The starting design was a 122-residue nanobody that sat against the strands and adjoining loops of its target, a CMP/dCMP-type deaminase domain-containing protein from Streptomyces. Every structure and binding outcome described here was computed, and none was measured.

Target sequence: MGILDVGGDQLPMISGPGGQSGLLKNLPGRIKANAEHVETHAAAFLRMNPGVRKAMLYIDYPTGACGACRSTLPDMLPEGAQLWVISPRKTEKFVGLPD

Starting design: EVQLVESGGGVVQPGGSLRLSCAASGFNFISPLEYWYRQAAGIERELIASILFGGFIWYADSVKGRFTISRDNSENTMYLQMNSLRAEDTGLYYCVKSVVYLGDFDNMFDVWGQGTLVTVSS

The predicted pose of the binder on its target:
């Protein structure tokens, strides 16, 4: 479970197959395994809203982004978009790579 | 420029309660992650509780059910309510806030308080 904070506006992000993750269907197949994770939904939101360049994702997993998400978030995020992932025990920043 | 001041420590009997406060001074910042550490003499410090700006809360098993973390965003103050205190809870309690200054989103860093001493006499 997570909350995406965009300029002070907090948006609930729920894990699962629904929601915004479908917007990433055209990305390389290497990210399909994590398509249901909150981190993937956050990346999809940023691709749907390209004017949003910076956001914070608060998650309830104590150890931070999952390993698959950690390795794929730079590819999932729009180029140059910055996402801080904040968990109870860890903070991490990800920056989108060129497609 | 962000500074933290803990208060509320003291001497208490086993089974007693204390409420710690962590007041932040400074302006133009947010704290996405705030937490409490404690350290007994000669032991590594232990992360015991955290609260995220989004509202998620985590507790270490050693304090779960006895301690409650909260925050008051209007006063930039975090609290730790400590109930059912035991001798093993004796130690120096530090508050920590991760800080991001408005206008410098690229950097996040931790600010530590000076510590407040809690002594549970047995």

In the binder's CDR1, Ile30 and Pro32 met target Met56, and Pro32 also reached Tyr58 and Ile86. In CDR2, Leu52, Phe53 and Phe56 gathered around target Tyr58, while Trp58 lay against target Pro62, Pro88 and Arg89. In CDR3, Phe105 and Met108 covered target Trp84, and Asp106 hydrogen-bonded to target Gln82 and Lys93.

Changing binder asparagine 107 to serine rendered the nanobody, by prediction, about as potent as the start. Both side chains only grazed target Trp84, so there was apparently little to gain or lose. The start remained the working design, the parent of each new variant until one outranked it.

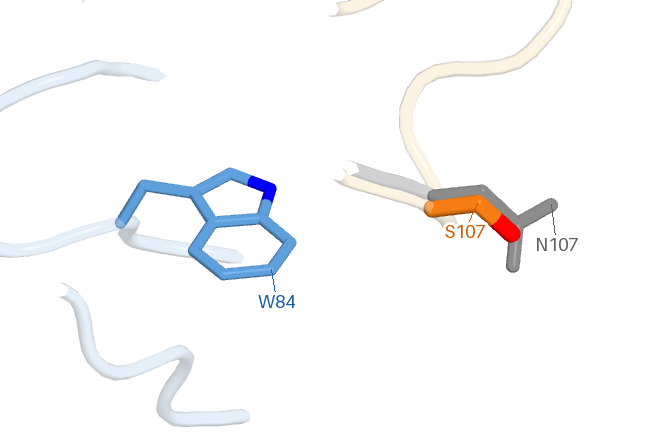
Asparagine 107 to serine beside target Trp84, with the old side chain gray, the new one orange and the target blue. In every panel, a dashed line is a polar contact in that particular model; the text follows the consensus of the predictions, so the two can differ.

Substituting leucine 52 to phenylalanine, phenylalanine 53 to leucine and valine 100 to threonine left a weaker predicted binder. The original residues had contacted target Met56, Tyr58 and Ile86 through Pro88, but the variant could not be placed reliably. A ring at position 52 may have crowded that site, although no contacts were available to confirm this.

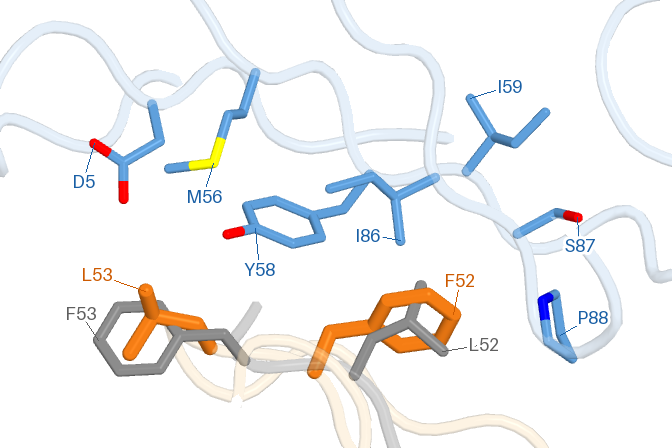
Leucine 52 to phenylalanine and phenylalanine 53 to leucine, with target residues including Tyr58, Ile86 and Pro88.

For phenylalanine 53 to arginine, tryptophan 58 to tyrosine and phenylalanine 105 to tyrosine, the result was improved predicted binding. Arg53 stayed against target Tyr58 and added a salt bridge to target Asp5, as its long stem and charged tip allow. The binder's own Tyr58 hydrogen-bonded to target Arg89, while Tyr105 held target Trp84 but lost Ala55 and Gln82. The new polar contacts may have helped, though none was tested separately here. All three substitutions entered the working design.

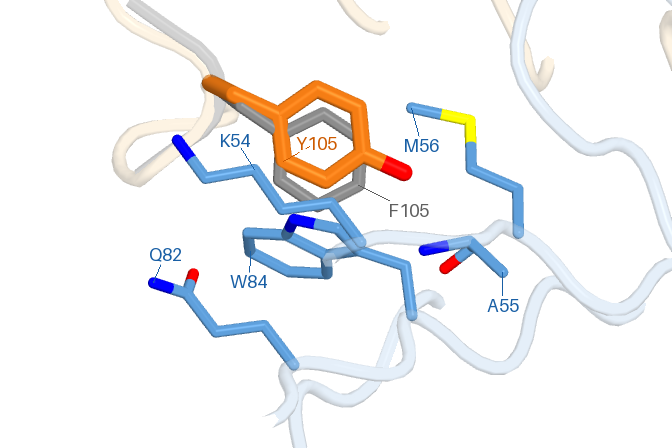
Phenylalanine 105 to tyrosine among target Lys54, Ala55, Met56, Gln82 and Trp84.

Predicted affinity went down with leucine 52 to methionine, tyrosine 105 to valine and asparagine 107 to tyrosine. No dependable bound structure emerged to explain the loss. Valine was perhaps too short to replace a ring that had spanned target Lys54, Met56 and Trp84, but either companion could have contributed.

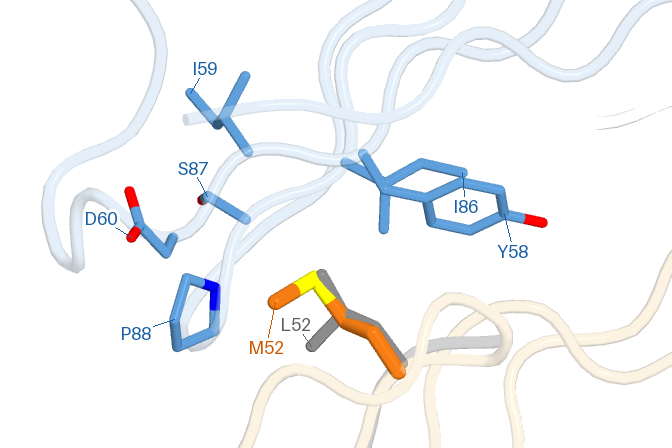
Leucine 52 to methionine, with target residues including Tyr58, Ile86, Ser87 and Pro88.

Glycine 54 to valine rendered the binder more potent than the working design in the prediction. Glycine had only skirted target Ile3, Gln10 and Tyr58, whereas valine settled against Ile3 and Tyr58. Covering this hydrophobic patch seemed to outweigh the loss of the Arg53 salt bridge and of Val100's packing against target Met56. Val54 was carried forward.

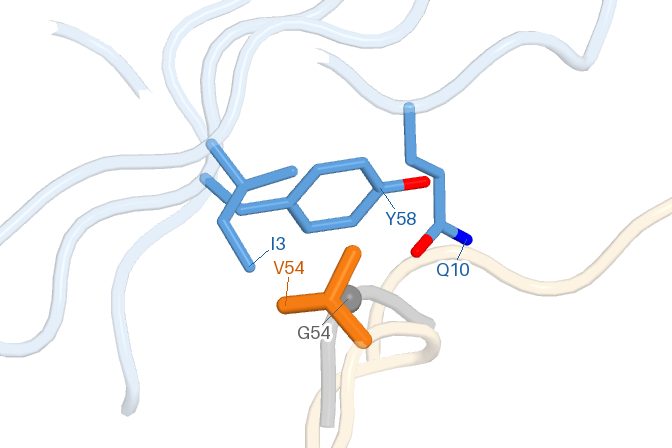
Glycine 54 to valine beside target Ile3, Gln10 and Tyr58.

Proline 32 to glycine, valine 100 to tyrosine and tyrosine 105 to asparagine left a binder computed to be weaker. Gly32 lost target Met56 and merely brushed Tyr58 and Ile86, although Tyr100 reached Met56 and Asn105 retained the backbone hydrogen bond to target Trp84. Hydrogen bonds to target Arg89 and Gln82 also disappeared. Removing proline's rigid, nonpolar ring was one plausible cost.

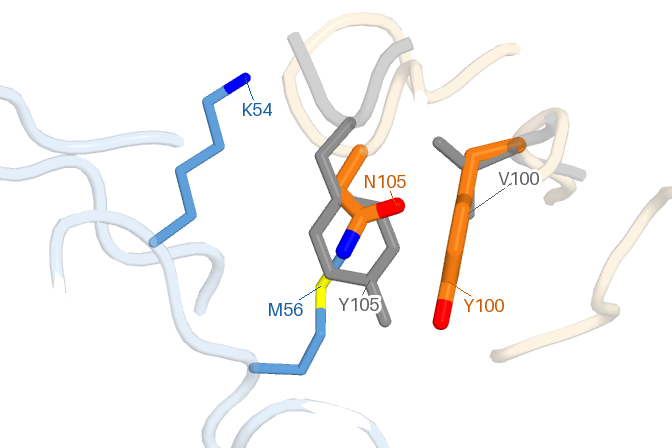
Tyrosine 105 to asparagine and valine 100 to tyrosine near target Lys54 and Met56.

The outcome of proline 32 to glutamate, tyrosine 58 to tryptophan and methionine 108 to leucine was poorer predicted binding. Glu32 hydrogen-bonded to target Tyr58 and Arg53 regained its salt bridge, but Trp58 lacked the bond to target Arg89. Both Glu32 and Leu108 withdrew from target Ile86, and Leu108 also from Met56, suggesting that added polar contacts could not repay lost hydrophobic packing.

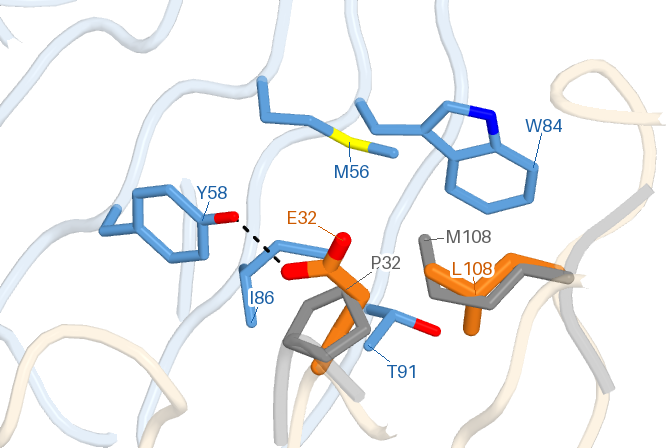
Methionine 108 to leucine and proline 32 to glutamate, with target Met56, Tyr58, Trp84, Ile86 and Thr91.

With valine 54 to phenylalanine, phenylalanine 56 to histidine and serine 98 to tryptophan, predicted affinity fell sharply. The binding position became uncertain, leaving the cause open. Histidine was a more polar replacement for a ring that had covered target Met1, Ile3 and Tyr58 through Asp60, and the two enlarged side chains may have lacked room.

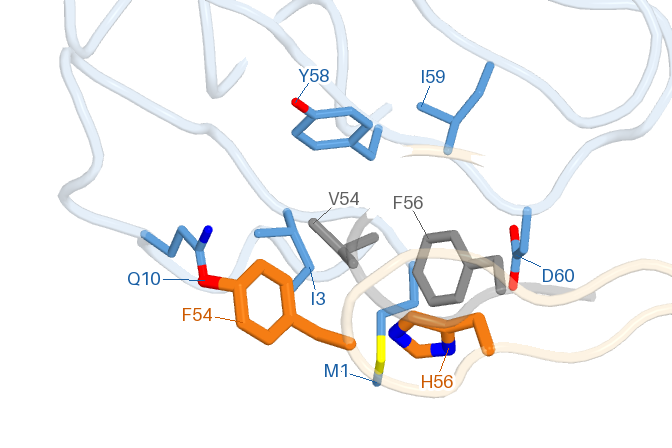
Phenylalanine 56 to histidine and valine 54 to phenylalanine, with target residues including Met1, Ile3 and Tyr58.

Proline 32 to valine, valine 54 to threonine and valine 100 to methionine made the modelled binder less potent. Val32 lost target Met56, Met100 reached target Trp84, and binder Leu33 left target Thr91. Thr54 kept valine's contacts with target Ile3 and Tyr58, but its hydroxyl may have suited that nonpolar patch less well.

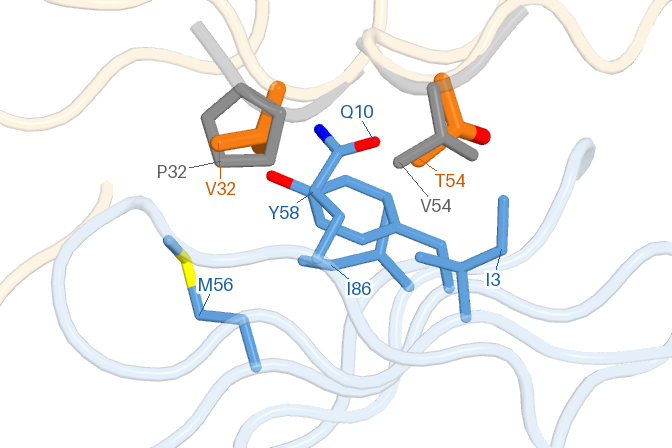
Proline 32 to valine and valine 54 to threonine, with target Ile3, Gln10, Met56, Tyr58 and Ile86.

Proline 32 to tyrosine, valine 54 to isoleucine and methionine 108 to leucine left a far weaker predicted binder. The complex was too uncertain for its contacts to be read. Since proline had nestled among target Met56, Tyr58 and Ile86, a much larger tyrosine may not have fitted.

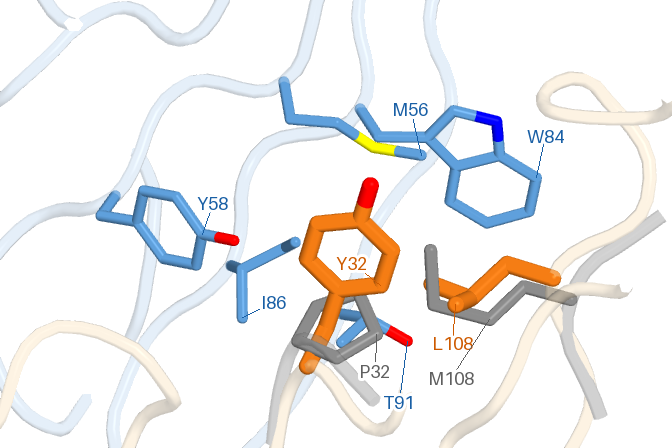
Proline 32 to tyrosine and methionine 108 to leucine, with target Met56, Tyr58, Trp84, Ile86 and Thr91.

The net effect of serine 98 to aspartate, tyrosine 105 to alanine and aspartate 106 to tyrosine was poorer computed binding. Position 98 remained peripheral, but Ala105 lost the packing against target Met56 and the backbone bond to Trp84. Tyr106 gave up aspartate's salt bridge to target Lys54 and its hydrogen bonds to Gln82 and Lys93. This loosening of CDR3 probably accounted for the decline.

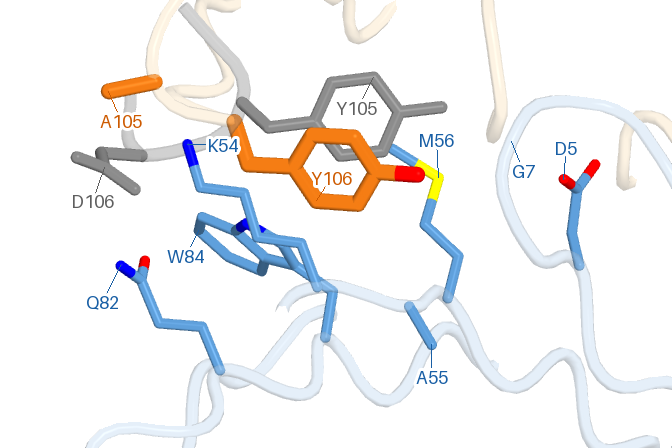
Aspartate 106 to tyrosine and tyrosine 105 to alanine, with target residues including Lys54, Met56, Gln82 and Trp84.

Predicted affinity stayed about the same for binder tyrosine 58 to tryptophan alone. Both rings lay against target Pro62 and Pro88, and tryptophan exchanged the hydrogen bond to target Arg89 for packing against it, seemingly an even trade. The working design kept tyrosine.

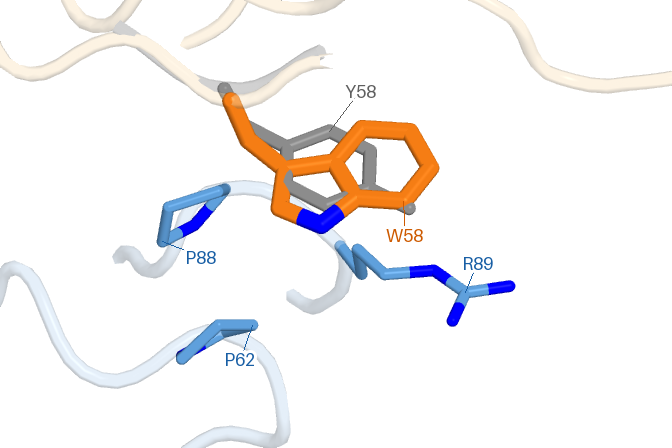
Binder tyrosine 58 to tryptophan beside target Pro62, Pro88 and Arg89.

Tyrosine 105 to phenylalanine rendered the binder about equally potent by prediction. Phenylalanine kept target Met56 and the backbone bond to Trp84, and added packing against Lys54, Ala55, Gln82 and Trp84, while binder Asp106 lost its salt bridge to target Lys54. The hydroxyl appeared dispensable, but the working design was unchanged.

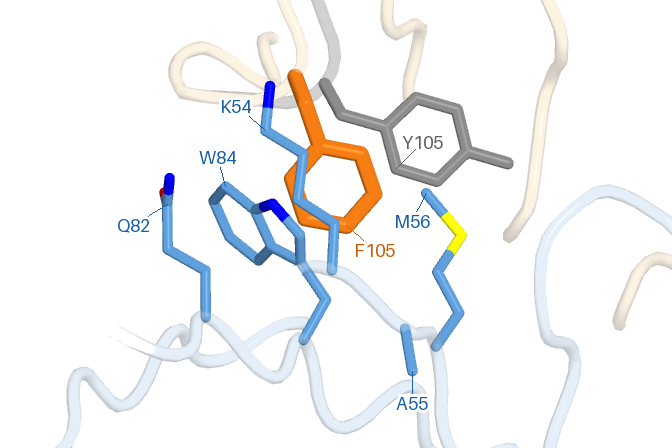
Tyrosine 105 to phenylalanine among target Lys54, Ala55, Met56, Gln82 and Trp84.

Leucine 102 to tyrosine left a roughly equal predicted binder and was not retained. Neither side chain made lasting contact with the target, which probably explained the tolerance of this CDR3 position.

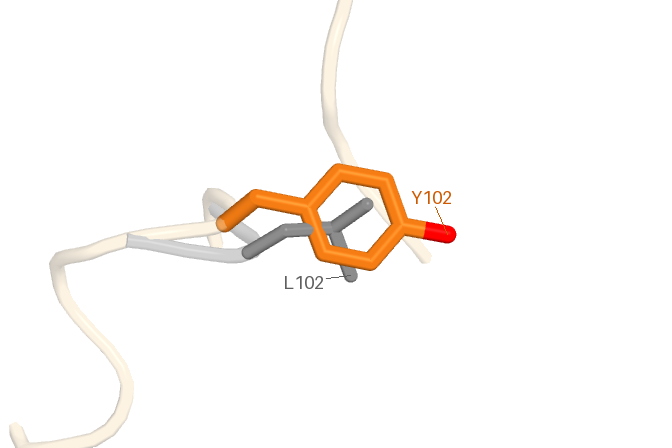
Leucine 102 to tyrosine, with no target residue near enough to be drawn.

For valine 54 to glycine, phenylalanine 56 to tyrosine and methionine 108 to isoleucine, the result was much poorer predicted binding. No trustworthy complex was obtained. Reverting position 54 presumably surrendered the packing against target Ile3 and Tyr58, while a hydroxyl at 56, or a branched residue at 108 near target Trp84 and Ile86, may have deepened the loss.

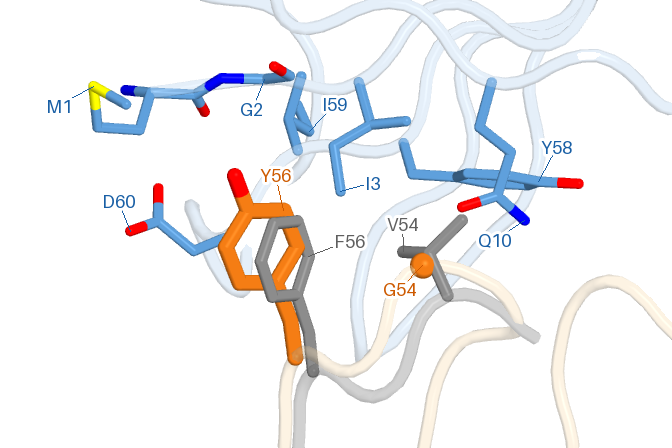
Phenylalanine 56 to tyrosine and valine 54 to glycine, with target residues including Met1, Ile3, Tyr58 and Asp60.

Predicted affinity went up with leucine 52 to threonine, tyrosine 58 to tryptophan and tyrosine 105 to phenylalanine, and all three were kept. Thr52 retained target Tyr58, Ser87 and Pro88 but released Ile86. Trp58 rested against target Pro62 and Arg89, Phe105 regained its broad contacts, and the Asp106 salt bridge moved from target Lys54 to Lys93. Because each aromatic substitution had been neutral alone, threonine was the likeliest contributor, although it was never isolated. A smaller residue may have let CDR2 settle better, but the contacts did not establish this.

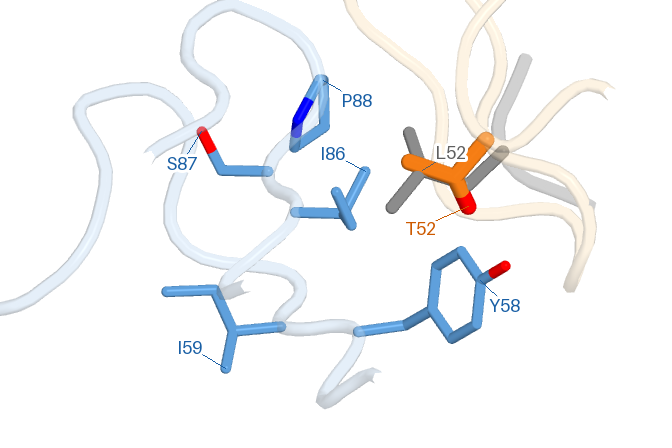
Leucine 52 to threonine beside target Tyr58, Ile59, Ile86, Ser87 and Pro88.

This variant was the best of the series and was predicted to bind far better than the start, with moderate confidence in its interface. It differed from the start only at Thr52, Arg53 and Val54, all in CDR2.

Final design: EVQLVESGGGVVQPGGSLRLSCAASGFNFISPLEYWYRQAAGIERELIASITRVGFIWYADSVKGRFTISRDNSENTMYLQMNSLRAEDTGLYYCVKSVVYLGDFDNMFDVWGQGTLVTVSS

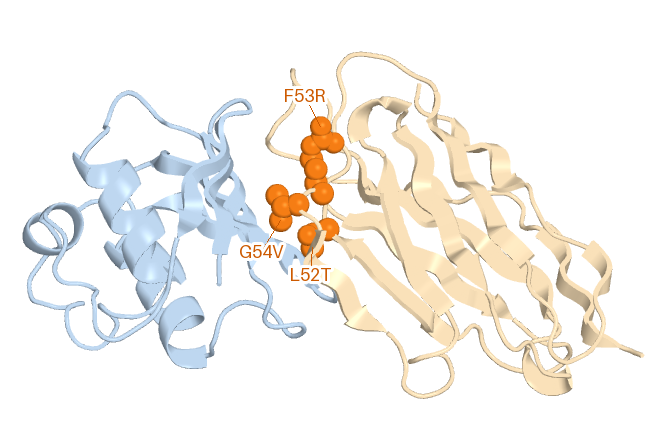
The final complex, with the target pale blue, the binder pale orange and the side chains that differ from the start as orange spheres.

Overall, the predictions favored a binder that covered the target's hydrophobic strand residues Ile3, Met56, Tyr58, Trp84 and Ile86. In CDR2, the clearest preference was for a compact, nonpolar valine over glycine at 54. It was best accompanied by a small threonine at 52, arginine at 53 and phenylalanine at 56, with either tryptophan or tyrosine at 58 facing the target's loops. Elsewhere, the favored binders kept proline at 32, phenylalanine or tyrosine at 105, a flexible methionine at 108, and aspartate at 106 to engage target Gln82 and a nearby lysine. The single substitutions at binder positions 102 and 107 made little difference.

The predictions disfavored variants that put large rings at binder positions 32, 52 or 54, removed the ring at 105, or replaced Pro32, Phe56, Asp106 or Met108. These cautions were less certain for any one position, because each came from substitutions made in combination.